Nanobody design against a Burkholderia thailandensis FluMu gp41 family protein

The target is a Mu-like prophage FluMu gp41 family protein from Burkholderia thailandensis, and the sequence used here may cover just one domain of it. The binding site is mostly helical, with nonpolar side chains lying among charged and polar ones. All structures and effects on binding described here are computed, and none has been tested by experiment.

Target sequence: MIITLKHPLKLATGETVSTLTLRRGKRKDMAAAAKYSSDAGEQEDFLFARLTGLTVEDIGELDLADAKQLADSFRDMVEERDAAVDASAPAGAAGRDVRIDGRDAAAAR

Starting nanobody (VHH, 113 residues): QVQLVESGGGLVQPGRSLRLSCAASGYSLSGKIVAWYRQAPGKQRELVASIFLASVTDYADSVKGRFTISRDNGKNTVYLQMNSLKPEDTAVYYCNVIDGNYWGQGTQVTVSS

Residues are numbered sequentially along each chain, without an antibody numbering scheme. At the start, the binder's CDR2 makes most of the contacts. Its F52, L53 and V56 together cover target M30, Q43, E44, A71, F74 and R75, while its A54 and S55 hydrogen bond to target E44. Each step mutates the reference, meaning the best design so far, and is compared with it.

Step 1 makes two CDR2 mutations, S50G and L53I, and predicted affinity decreases. Binder S50 has no lasting contact with the target, whereas L53 rests against target M30, Q43 and E44. The variant cannot be placed with confidence, so its contacts are unknown. Isoleucine branches closer to the backbone than leucine and may fit less well, or glycine may loosen the start of the loop. The starting design remains the reference.

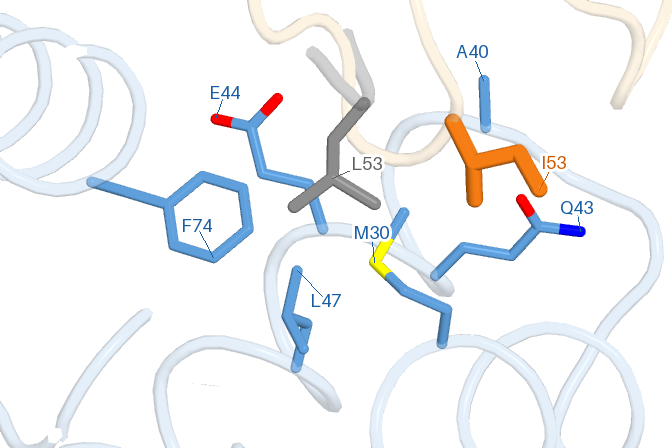
L53I near target M30, Q43, E44 and F74, with the old side chain in gray, the new one in orange and target residues in blue. Each close-up shows one of several predicted models, with close polar atoms joined by dashes; the description keeps to bonds found in a majority of the models.

Step 2 combines G31L in CDR1 with I98V in CDR3, giving a large increase in predicted affinity. Binder G31 only grazes target M30 and Q43, but the leucine settles against both and reaches A34 as well. Binder I98 has a marginal contact with target D82, which the valine does not keep. The pose shifts, and binder L53 gains contact with target F74. The likeliest explanation is that leucine buries nonpolar surface that glycine leaves uncovered, although neither mutation is tried alone. Both are carried into the new reference.

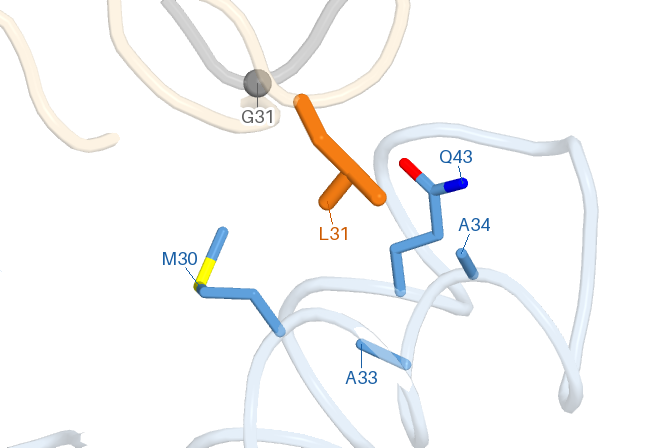
G31L with target M30, A33, A34 and Q43.

Step 3 tries V56F in CDR2. Predicted affinity decreases sharply. In the reference, binder V56 nestles against target A71, F74 and the side chain of R75, and with phenylalanine the model finds no reliable binding arrangement. Both residues are hydrophobic, so size or shape is the probable cause: a space that suits valine may have no room for a ring. V56 stays.

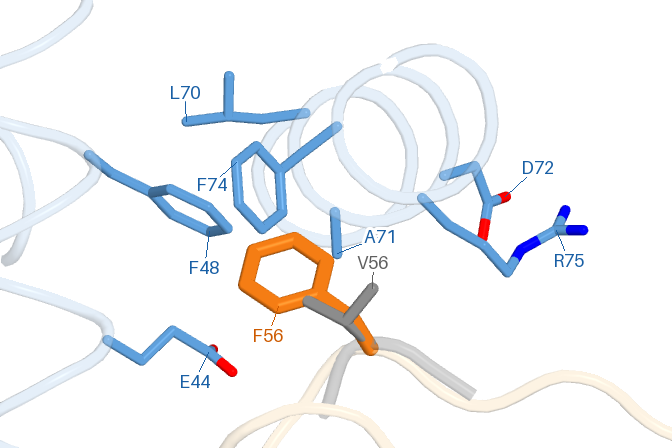
V56F laid onto the reference pose, with target F48, A71, F74 and R75 among the surrounding residues.

Step 4 introduces N96Y at the base of CDR3 and leaves predicted affinity about the same. The pose moves, but neither asparagine nor tyrosine holds a contact with the target. An aromatic side chain presumably adds little when it has no partner surface to cover. The mutation is not kept.

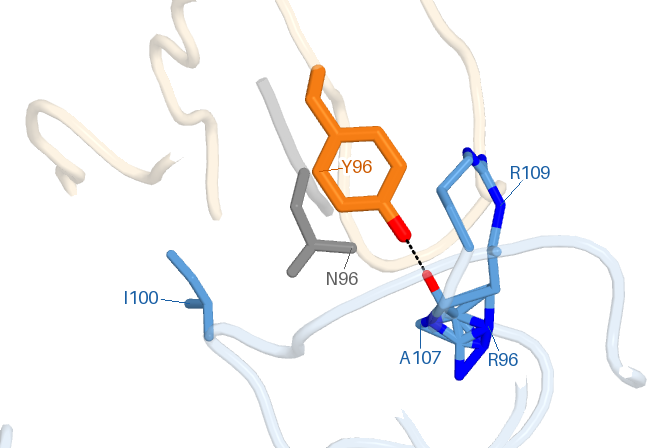
N96Y with target R96, I100, A107 and R109.

With S30L in CDR1 and N101Y in CDR3, step 5 brings a large decrease in predicted affinity. Binder S30 hydrogen bonds to target Q43, which a leucine side chain cannot do, and binder N101 lightly brushes target D97, V98 and R99. No dependable pose emerges for the variant. Loss of the hydrogen bond is a plausible cause, though the bulkier tyrosine could also interfere. Both mutations are dropped.

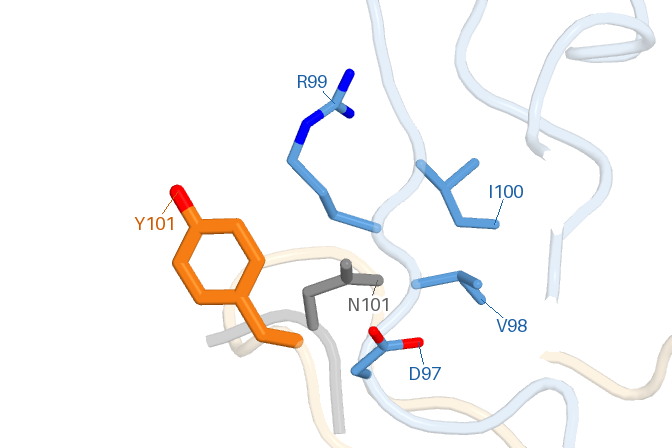
N101Y laid onto the reference pose, beside target D97, V98, R99 and I100.

Step 6 pairs F52G with V56W, both in CDR2, and predicted affinity decreases steeply. Binder F52 lies against target M30, F74 and V78, a hydrophobic patch well suited to its ring. Glycine removes that ring, while tryptophan puts an even larger one where V56 meets target A71, F74 and R75. The variant's placement is uncertain, and either mutation could be responsible. Adding bulk at one position evidently does not make up for removing it at the other, and the reference stands.

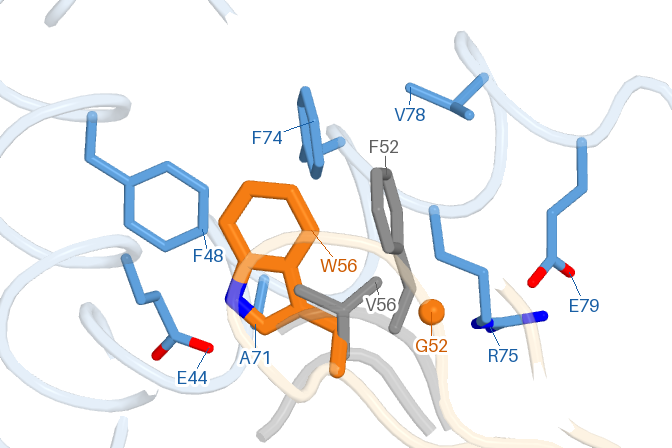
V56W and F52G laid onto the reference pose, with target F48, A71, F74, R75 and V78.

Step 7 replaces two serines, with S30R in CDR1 and S55Q in CDR2. The result is a large decrease in predicted affinity. Binder S30 hydrogen bonds to target Q43, and binder S55 bonds to target E44 through both backbone and side chain. Arginine and glutamine can also donate hydrogen bonds, but their polar groups sit much farther from the backbone and may overshoot these partners. The model gives no trustworthy pose in which to check this, and both serines are retained.

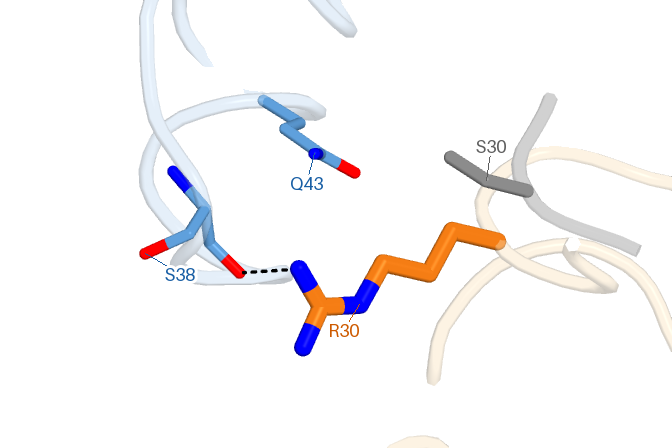
S30R with target S38 and Q43.

In step 8, the neighboring CDR2 mutations S55N and V56R decrease predicted affinity by a wide margin. Asparagine alters the side chain that bonds to target E44. Arginine brings length and positive charge to the spot where valine contacts target A71, F74 and the positively charged R75. The complex is not modeled with confidence, but crowding would fit all three replacements of V56, with charge repulsion a possible extra cost here. Neither mutation is kept.

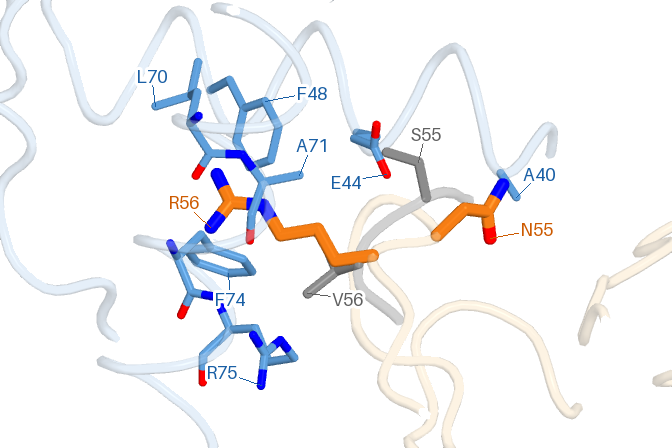
V56R and S55N laid onto the reference pose, with target E44, A71, F74 and R75.

Step 9 makes L53T and D58S in CDR2, and predicted affinity decreases greatly. In the reference, binder L53 sits against target E44, L47 and F74. Binder D58 leans on target R75 and forms a salt bridge with it, but also lies close to the like charge of target E79. The variant has no well-defined pose. Threonine is shorter and more polar than leucine and may fail to reach the hydrophobic residues, while serine gives up both charge interactions. This step cannot separate the two effects, and the reference is unchanged.

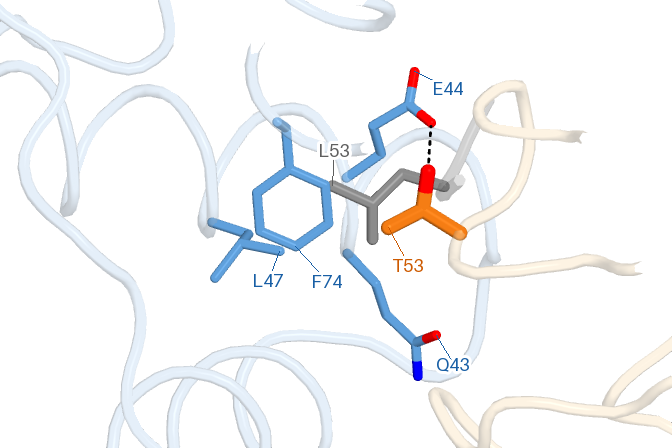
L53T with target Q43, E44, L47 and F74.

Step 10 combines S55W in CDR2 with N96H in CDR3. Predicted affinity again decreases sharply. Tryptophan replaces the small hydroxyl side chain that bonds to target E44, and the model cannot settle on a placement. Binder N96 has no stable target contact and tolerated tyrosine earlier, so S55W is the stronger suspect. Every replacement of S55 tried is larger than serine, though each comes with a second mutation. Both changes are discarded.

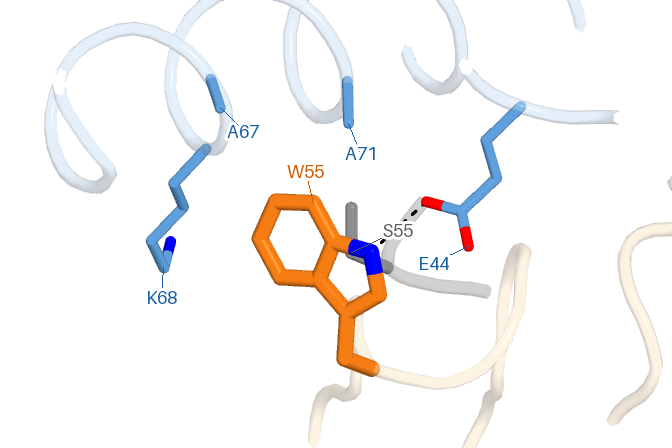
S55W with target E44, A67, K68 and A71.

Step 11 changes CDR1 with L31V and I33E, for a large decrease in predicted affinity. Binder L31 covers target M30, A34 and Q43, which the shorter valine may struggle to reach. Binder I33 sits at the edge of contact with target V78 and E79, so glutamate would bring a negative charge near both a nonpolar residue and another acid. With no reliable pose for the variant, both explanations remain inferences. L31 and I33 stay.

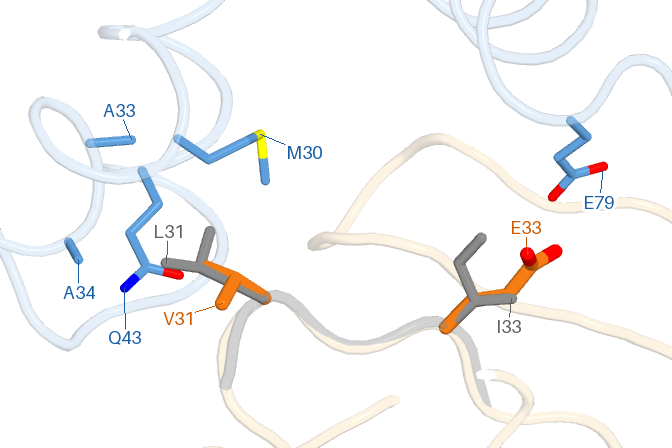
L31V and I33E laid onto the reference pose, with target M30, A33, A34, Q43 and E79.

Step 12 tries T57F in CDR2 with N96M in CDR3, and predicted affinity decreases. Binder position 57 hydrogen bonds to target R75 through its backbone, and this bond survives the mutation. The new ring finds no target surface, and the methionine makes only a glancing contact with target A87. The pose shifts, but the contacts do not explain the decrease. Neither mutation is carried forward.

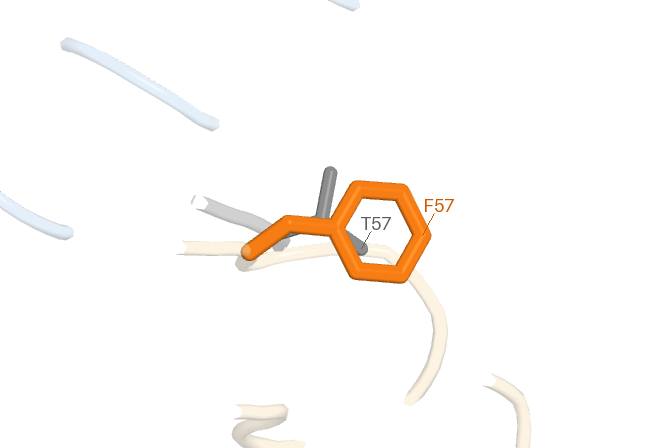
T57F, with no target residue close enough to be drawn.

Step 13 makes the single mutation S50R in CDR2, which decreases predicted affinity substantially. Binder S50 has no persistent target contact, yet arginine here leaves the complex without a convincing pose. Lost contacts therefore cannot account for the result. The long, charged side chain may disturb nearby binder residues or obstruct the target's approach. S50 is retained.

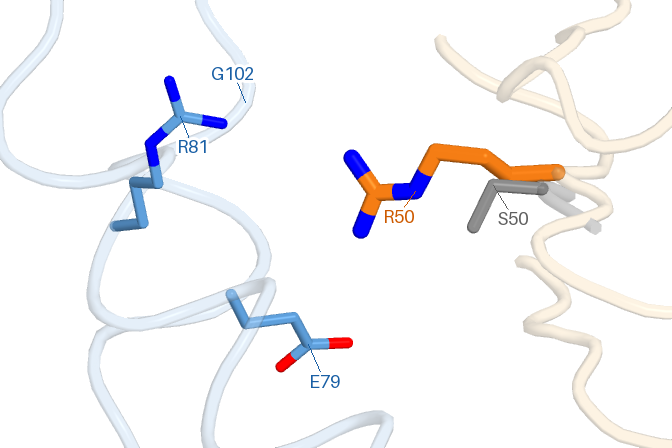
S50R with target E79, R81 and G102.

Step 14 introduces V98K in the binder's CDR3. Predicted affinity increases. Neither valine nor lysine keeps a contact with the target, and the pose shifts, so direct contacts offer no explanation. Lysine may suit an exposed position better, or be weakly attracted to target D101 and D104, but no salt bridge is seen. This variant becomes the reference.

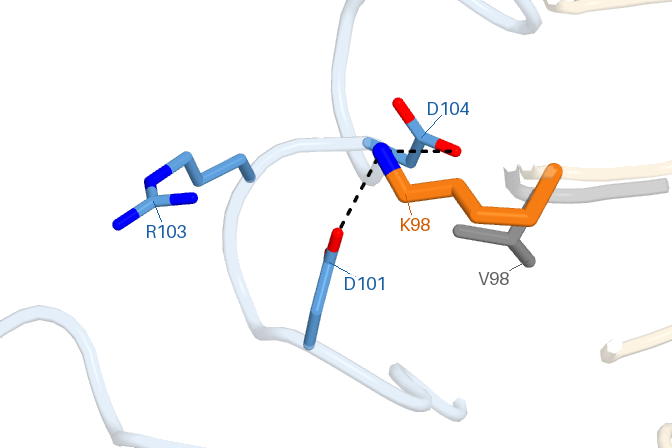
Binder V98K with target D101, R103 and D104.

Step 15 puts two glutamines into CDR3 with K98Q and N101Q, and predicted affinity decreases. Binder position 98 still has no sustained contact, position 101 loses a faint one with target A108, and the pose moves. Such small contact changes explain little. A benefit from positive charge at position 98 would fit both this step and the previous one, but N101Q may also contribute. The reference keeps K98 and N101.

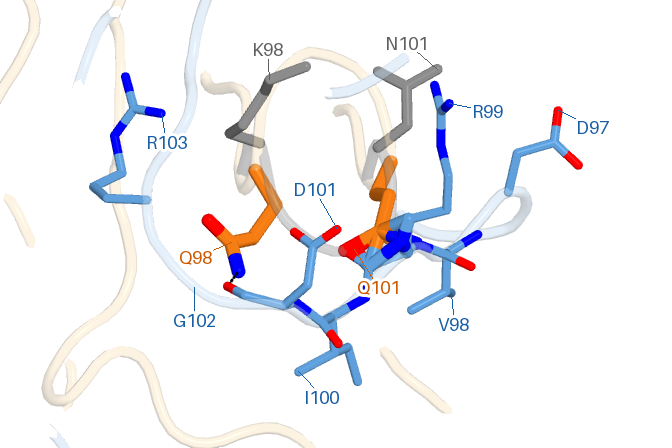
N101Q and K98Q, with the reference binder laid onto the new pose, near target D97 through R103.

Step 16 combines D58S in CDR2 with D99E in CDR3, and predicted affinity increases. Serine gives up the salt bridge with target R75, keeping only slight contact, but also removes the negative charge near target E79. Binder position 99 holds no target contact before or after, and the pose shifts. Relief of repulsion may outweigh the lost salt bridge, although D99E could play a part. The result also points to L53T as the likelier problem in step 9, which shared D58S on an earlier reference. Both mutations are kept.

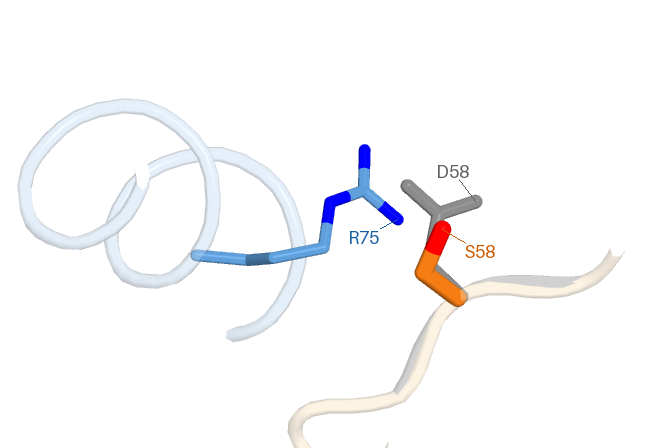
D58S beside target R75, with the earlier binder laid onto the new pose.

The design from step 16 is the best overall. It differs from the start by G31L, D58S, I98K and D99E, its interface is modeled with confidence, and its predicted affinity is much higher.

Final nanobody: QVQLVESGGGLVQPGRSLRLSCAASGYSLSLKIVAWYRQAPGKQRELVASIFLASVTSYADSVKGRFTISRDNGKNTVYLQMNSLKPEDTAVYYCNVKEGNYWGQGTQVTVSS

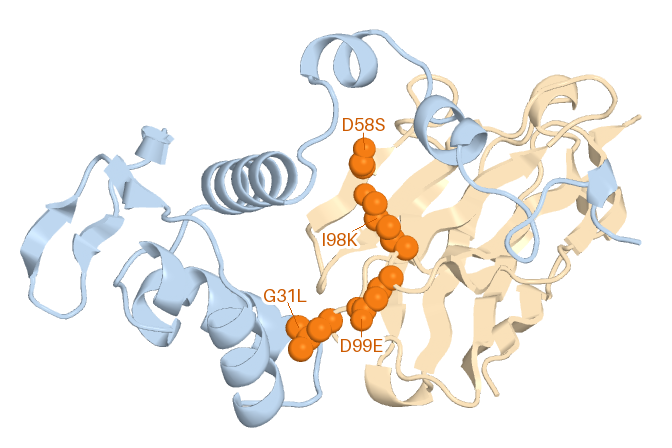
The whole final complex, with the target in pale blue, the binder in pale orange and side chains that differ from the start as orange spheres.

Against this target, the predictions favor closely fitting hydrophobic side chains at four binder positions. L31 covers target M30, A33, A34 and Q43, and the ring of F52 meets target M30, F74 and V78. L53 reaches target L47 and F74, and the compact V56 fits among target F48, A71, F74 and R75.

Around these, the predictions favor small residues that keep their hydrogen bonds: binder S30 to target Q43, binder A54 and S55 to target E44, and the backbone of binder T57 to target R75. The framework also contributes, with binder R71 on target A40, N73 bonded to target S38 and Q43, and W103 on target V98. Lysine at binder position 98 and the S58 and E99 pair are favored for less certain reasons, and the salt bridge to target R75 appears dispensable.

The clearest changes to avoid are phenylalanine at binder position 56 and arginine at position 50, each unfavorable on its own. Paired mutations also argue, less directly, against enlarging S30 or S55, shrinking L31, F52 or L53, or putting an acid at position 33 near target E79. Extra hydrophobic bulk at positions 57 and 96, where it finds little to contact, brings no predicted benefit.